Biochemist: The target is an ACT domain-containing protein from the Asgard group: MNAENSDNSNKKGRFAFKITVVGPDDDLVMDVLRVLNEQVISLDGIRISTTQVETDDSDVRMLLMSPKHSALDVLLGVTFRGASAALIVMPEEDSDIEAVYRTEIEDEIGEGTPVKVIICESSCVDDFKRNEIAYALDELVGRLLESRNHPIDEN

The starting minibinder is: MRIKSNGKIVAVLEGKDKDLFVVIFVDDNVVWKFDIADKSSADYPVSTIDEIREIIRSNAEKYNLKLRYLKDESEVKLR

Folding the sequences together gives this model.
């Protein structure tokens, strides 16, 4: 007997989002993706992974897609299309690079898209940085769930 | 909040204009596909590898998609 399908009184909402992950340091981006899931698929400069976030009232499935930095222009369409949020990963603060990515995100995904910036020095994805990545993701998920529960206001 | 790293990408299918369909297996013997162009997903309960293969095959045929990645069947473990 398979008991994996238990009680039908499931109150949790189910959500699926695509998240675009960008950054100027491809190895650092890969390190961040591997924190979320050891499986990362690489196809023609596109990195693809998945993770799930579970909250008290929501089960959130995420598809993460990341273009290699050097191929951003060519891969913009496929990696950004359908995304609901983005992560910008940088080894150090760089307002010029951040602004470029924010502009691309707004142009391809939309104004008001939730964005989280992660600064992670290149030598270190230690336990402290892993907690920062998890916190950044938690905040993104919170914004995504909040926007799904509120009508979009037109100004 | 709890991050779960248990999902596995089983297949990636590519359509026109680099549209991608991603087929993901999760712990409850459920496969979901993510249609990137449509921002949609659907769940498919599965009991066998053949059912997973059929989901991949039928979507590839219906939407005229090319298979770009397929996980080794020996590495897919149903419960």
């Amino acid at each position: 007997m398979n008991a994996e399908n238990s009680d039908n009184s499931n109150k949790k909402g189910r959500f699926a989002f695509k998240i675009t992950v960008v950054g100027p340091d491809d190895d650092l981006v890969m390190d961040v993706l591997r924190v979320l899931n050891e499986q990362v698929i690489s196809l023609d400069g596109i990195r693809i992974s998945t993770t799930q976030v579970e909250t008290d009232d929501s089960d959130v499935r995420m598809l993460l897609m990341s273009p290699k930095h050097s191929a951003l222009d060519v891969l913009l369409g496929v990696t950004f299309r359908g995304a609901s949020a983005a992560l910008i990963v940088m080894p150090e603060e760089d307002s010029d690079i951040e602004a470029v990515y924010r502009t691309e995100i707004e142009d391809e995904i939309g104004e008001g898209t939730p964005v989280k910036v992660i600064i992670c020095e290149s030598s270190c994805v230690d336990d402290f940085k892993r907690n920062e990545i998890a916190y950044a993701l938690d905040e993104l998920v919170g914004r995504l769930l909040e926007s799904r529960n509120h009508p979009i206001d037109e100004n | 909040m709890r991050i779960k790293s248990n999902g596995k990408i089983v297949a990636v299918l590519e359509g026109k204009d680099k549209d991608l369909f991603v087929v993901i297996f999760v712990d409850d013997n459920v496969v979901w596909k993510f249609d990137i162009a449509d921002k949609s997903s659907a769940d498919y309960p599965v009991s066998t590898i053949d059912e997973i293969r059929e989901i991949i095959r039928s979507n590839a045929e219906k939407y005229n998609l090319k298979l770009r990645y397929l996980k080794d069947e020996s590495e897919v473990k149903l419960r």

Structural biologist: All structures and outcomes here are computed predictions, with no experiment to confirm them.

Biochemist: What comes of swapping binder Lys33 to Ala and Lys71 to His?

Structural biologist: The variant ranks higher and becomes the parent sequence. Position 33, in strand 4, has no lasting target contact either way, and loop residue His71 grazes target Gln39 as the lysine does. Binder Trp32 gains packing on target Ala16, but the contacts don't reveal which swap helps.

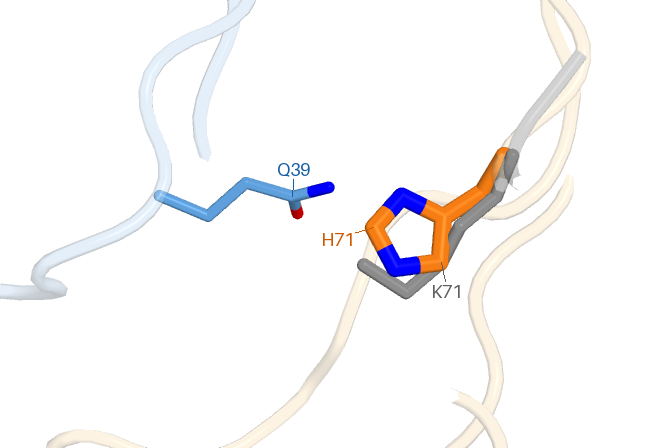
Lys71 to His beside target Gln39, with the old side chain gray, the new one orange and the target blue. Throughout, dashed lines are the polar contacts of just the one model drawn; a bond that most other predictions lack is treated as absent in the text.

Biochemist: What about Ile9 to Val with Ile24 to Leu?

Structural biologist: It ranks about the same, so the parent sequence stays. In strand 2, Val9 keeps the backbone hydrogen bond to target Gln39 and packing on Ile41 and Ser49, but falls short of Ile48. In strand 3, Leu24 loses target Thr50 while binder Phe25 picks it up, perhaps compensating.

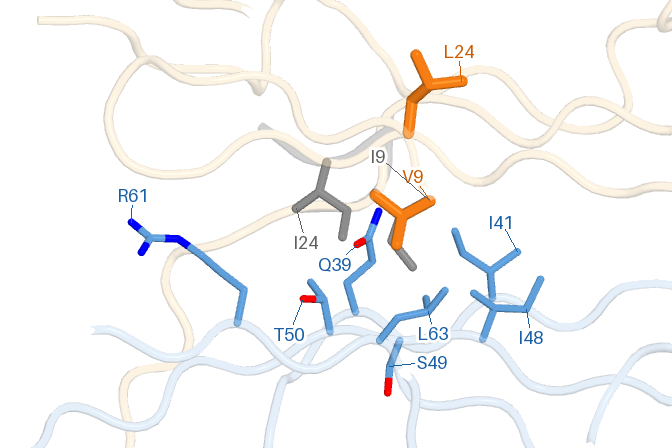
Ile9 to Val and Ile24 to Leu, with target Ile41, Ile48 and Thr50.

Biochemist: And Trp32 to Glu with Tyr69 to Met?

Structural biologist: That pair is computed to be unfavorable. Glu32 trades tryptophan's packing on target Ala16 and Arg61 for a salt bridge to that arginine. Met69, in strand 6, holds target Ile41 but loses Leu43. A charge pair apparently cannot make up for the lost aromatic surfaces.

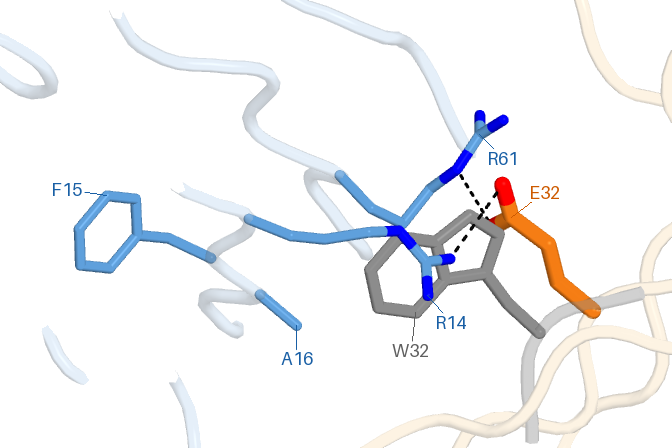
Trp32 to Glu near target Ala16 and Arg61.

Biochemist: How do Val22 to Leu and Val30 to Ala fare?

Structural biologist: They rank lower. Although longer, Leu22 in strand 3 loses its contact with target Leu63, as does binder Ile36. Ala30 only brushes target Arg14. Both swaps remove a beta-branched residue, a shape that suits strands, so the sheet itself may suffer.

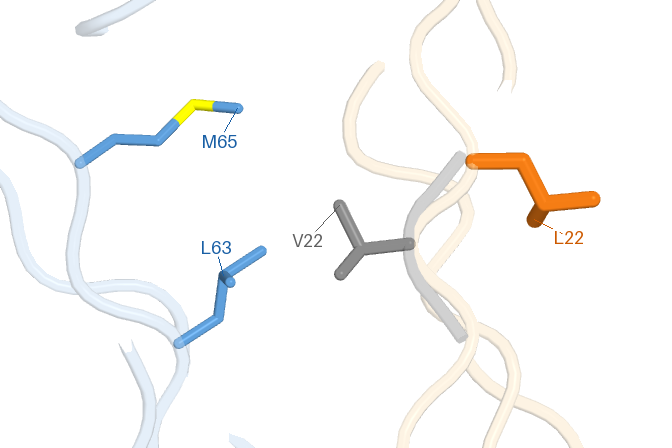
Val22 to Leu with target Leu63 and Met65.

Biochemist: Suppose the swaps are Val26 to Ile and Trp32 to Phe.

Structural biologist: This variant ranks lower. The smaller ring at 32 still lies against target Arg61 but misses Ala16, and Ile26 loses a faint contact with that arginine. Both replacements of Trp32 shed the alanine contact, suggesting that ring size matters, though neither comes alone.

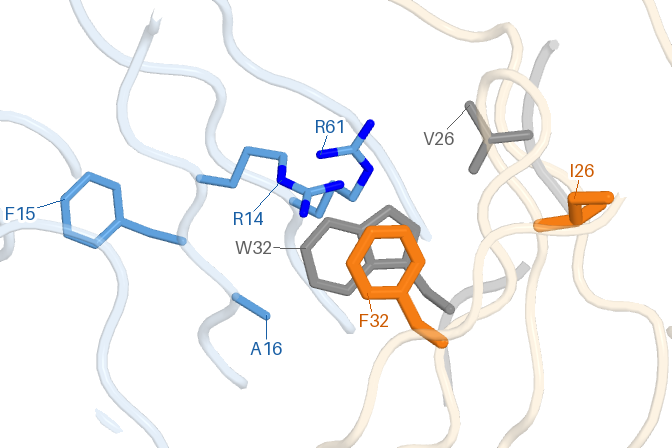
Trp32 to Phe and Val26 to Ile near target Ala16 and Arg61.

Biochemist: What happens with Met1 to Gln and Ala42 to Leu?

Structural biologist: The computed effect is unfavorable. Binder Met1 rests on target Val53, Thr55 and Asp138, whereas polar glutamine finds no stable partner. Position 42 stays off the interface, and binder Asp19 loses its salt bridge to target Arg81. Lost hydrophobic packing at the terminus is one plausible cause.

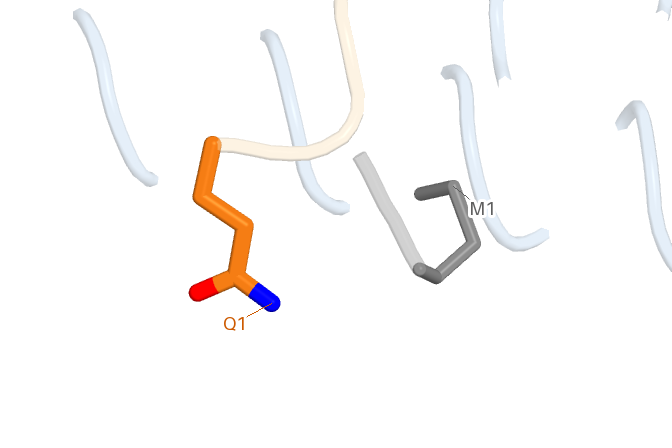
Met1 to Gln, with the old binder laid onto the new pose and no target residue near enough to draw.

Biochemist: And Ala33 to Glu plus Phe34 to Tyr?

Structural biologist: The ranking is essentially unchanged, and neither is kept. Glu33 doesn't engage the target. Tyr34, in strand 4, retains target Leu63 and exchanges Ala16 for Lys18, so either ring seems to serve.

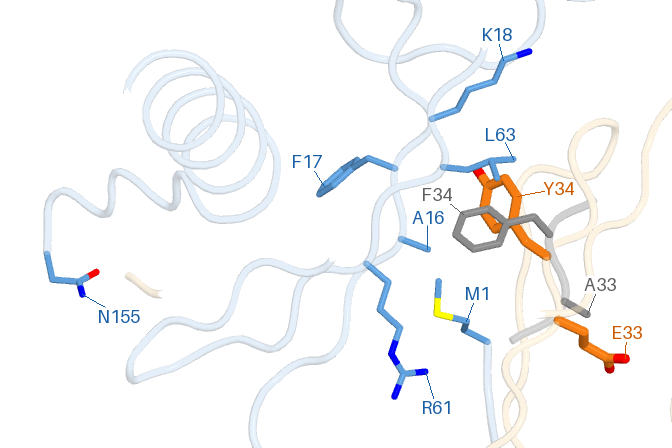
Phe34 to Tyr and Ala33 to Glu, with target Ala16, Lys18 and Leu63.

Biochemist: What if Ile9 to Val comes with Phe21 to Lys?

Structural biologist: That is computed to be favorable, giving a new parent sequence. Val9 again lets go of target Ile48, and neither residue at 21 has a steady target contact. Strand 3 repacks: binder Val23 takes over target Leu63, and binder Phe25 meets target Thr50 and Arg61. Those shifts also occur in the earlier, neutral Val9 variant, so they don't explain the gain. Lysine may suit an exposed position better, but no variant isolates it.

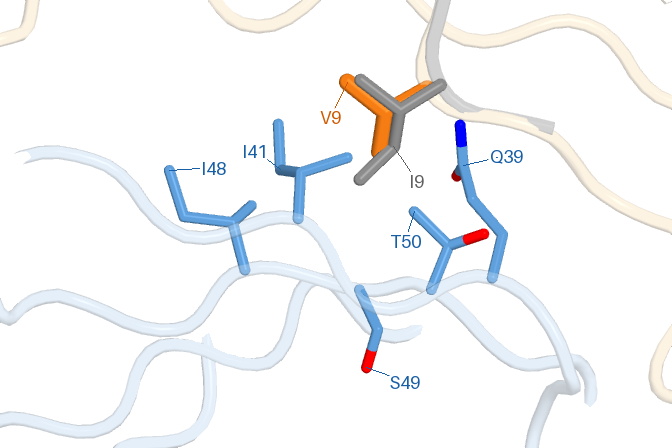
Ile9 to Val with target Gln39, Ile41, Ile48 and Ser49.

Biochemist: From there, how about Lys39 to Thr and Arg68 to Met?

Structural biologist: The pair ranks lower. Thr39, in strand 5, preserves packing on target Gly82. In strand 6, Arg68 leans on target Leu43 and pairs with Asp44; uncharged methionine forfeits the salt bridge and only skims the leucine, which looks like the greater cost.

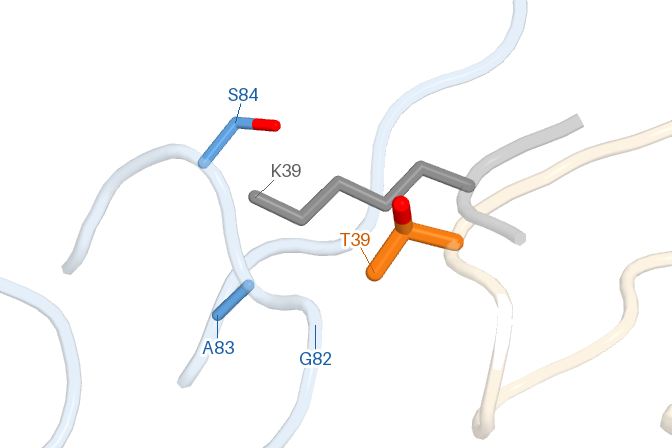
Lys39 to Thr beside target Gly82, Ala83 and Ser84.

Biochemist: What do Ile36 to Leu and Ala37 to Glu do?

Structural biologist: They come out about even, and the parent sequence stands. In this loop, Leu36 moves from target Arg81 to Lys18 and Met65, while Glu37 takes up packing on the arginine. Extra contacts need not raise the ranking.

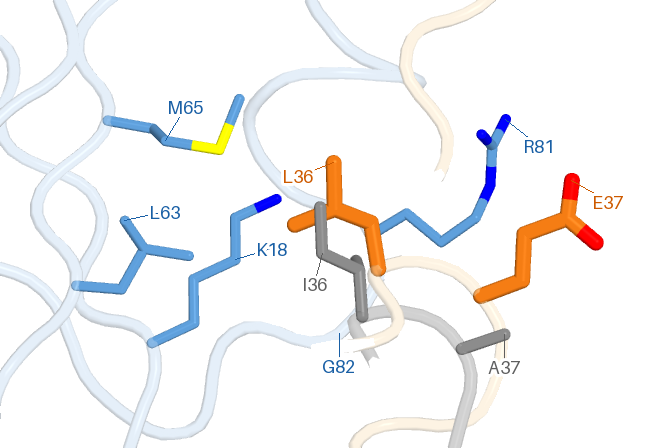
Ile36 to Leu and Ala37 to Glu, with target Lys18, Met65 and Arg81.

Biochemist: And Lys4 to Pro with Lys8 to Tyr?

Structural biologist: That ranks far lower, and the binder can no longer be placed reliably. In the parent sequence, Lys4 in strand 1 makes backbone hydrogen bonds to target Thr51 and Gln52, while binder Lys8 hardly meets the target. Proline lacks an amide hydrogen and distorts strands, so it probably breaks that pairing, though tyrosine may contribute.

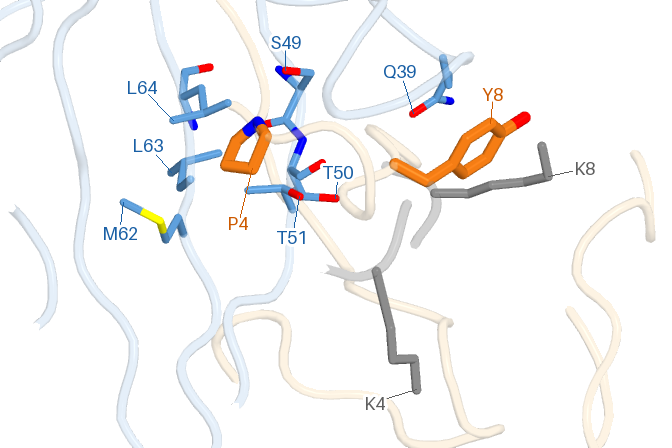
Lys4 to Pro and Lys8 to Tyr laid onto the earlier pose, near target Gln39, Thr50 and Thr51.

Biochemist: How about returning Val9 to Ile, along with Phe34 to Tyr?

Structural biologist: There is no real difference, so neither carries forward. Ile9 adds target Ile48 and Thr50, while Tyr34 keeps target Ala16 and Leu63 but drops Phe17 and Lys18. The swaps may offset each other, or both may simply be tolerated.

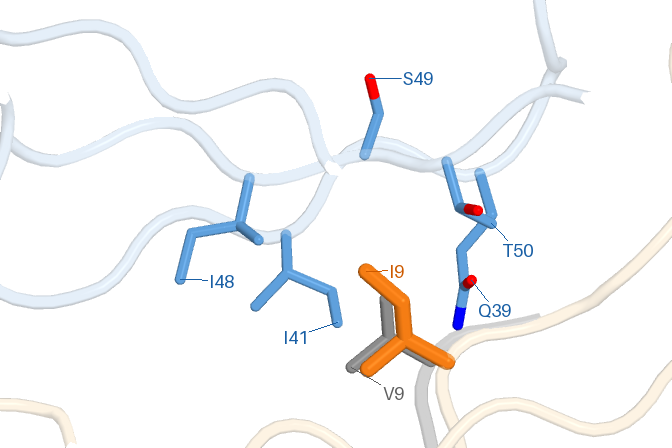
Val9 to Ile with target Ile41, Ile48 and Thr50.

Biochemist: What follows from Lys4 to Leu and Asp19 to Tyr?

Structural biologist: Together they are computed to be unfavorable. Leu4 maintains backbone pairing with target Gln52 but loses the bond to Thr51. Tyr19, in strand 3, gives up the salt bridge to target Arg81, and binder Val23 and Phe25 lose their packing. Any of these losses could matter.

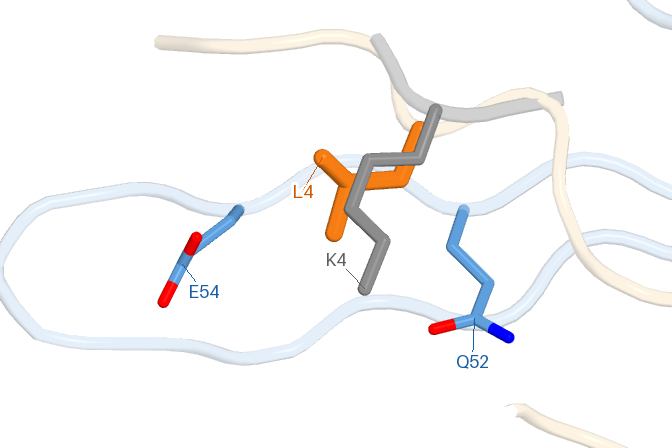
Lys4 to Leu beside target Gln52 and Glu54.

Biochemist: And Lys8 to Ala with Val9 to Leu?

Structural biologist: This variant ranks much lower, with no trustworthy pose to read contacts from. Valine and isoleucine both fit against target Ile41 and Ser49, so strand 2 may need beta branching at 9. However, both variants replacing binder Lys8 fare very poorly, so that lysine could matter despite its marginal contacts.

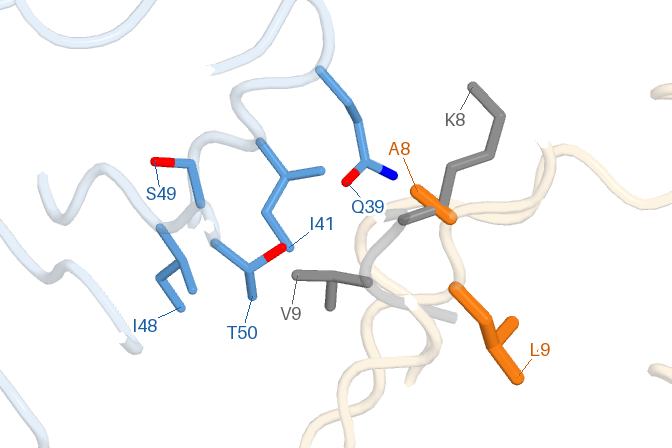
Val9 to Leu and Lys8 to Ala laid onto the earlier pose, near target Gln39, Ile41 and Ser49.

Biochemist: Where do Met1 to Ile and Phe25 to Trp land?

Structural biologist: Roughly level with the parent sequence, which is retained. Ile1 keeps target Asp138 and exchanges Val53 for Thr55 and Ala134. Trp25 adds target Leu63 to Thr50 and Arg61. Both sites seem to accept another hydrophobic side chain.

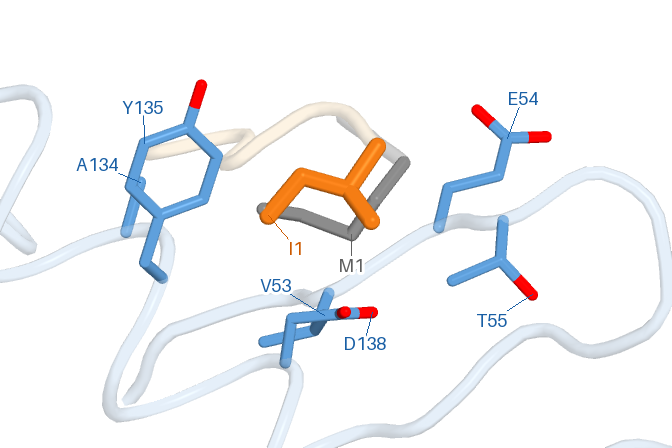
Met1 to Ile with target Val53, Thr55, Ala134 and Asp138.

Biochemist: What about Gly7 to Tyr with Asp19 to Tyr?

Structural biologist: That is computed to be strongly unfavorable. Loop residue Tyr7 keeps the backbone bond to target Asn37 and adds contacts with Thr50, Gln52 and Arg61. Yet Tyr19 again forfeits the salt bridge, and binder Val9 loses target Ser49. The loop may also need glycine's backbone freedom, although the two swaps cannot be separated.

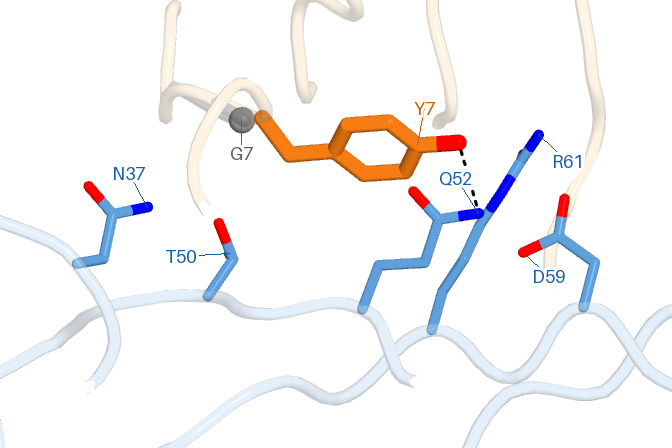
Gly7 to Tyr with target Asn37, Thr50, Gln52 and Arg61.

Biochemist: Which design is best overall?

Structural biologist: The one carrying Ile9 to Val, Phe21 to Lys, Lys33 to Ala and Lys71 to His. It ranks far higher than the start, with a confidently predicted interface: MRIKSNGKVVAVLEGKDKDLKVVIFVDDNVVWAFDIADKSSADYPVSTIDEIREIIRSNAEKYNLKLRYLHDESEVKLR

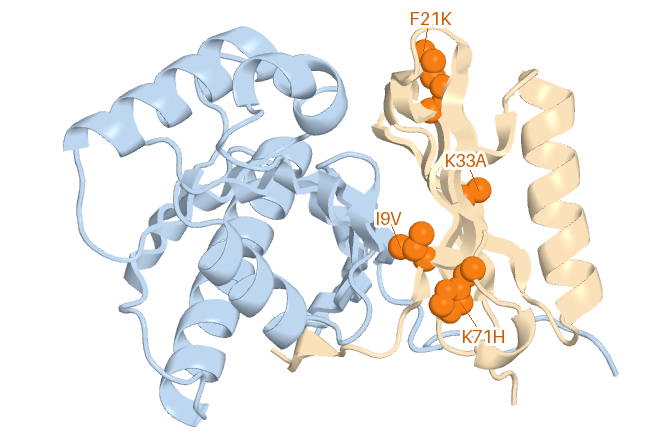
The final complex, with the target pale blue, the binder pale orange and the changed side chains as orange spheres.

Biochemist: So what does this target want from a binder?

Structural biologist: The predictions favor backbone pairing of binder residues 2 and 4 with target Glu54 and Gln52, supported by hydrophobic side chains at binder positions 1 and 3. They favor glycine at 7, valine or isoleucine at 9 against target Ile41, and aromatics at 25, 32, 34 and 69, covering target Thr50, Arg61, Leu63 and Leu43. Charges should match, with binder Asp19 facing target Arg81 and binder Arg68 facing target Asp44.

Because the swaps come in pairs, individual preferences are inferences. Still, the predictions argue against proline at 4, bulk at 7, leucine at 9 or 22, glutamine at 1, replacing Lys8, shrinking Trp32, or removing either of those salt bridges.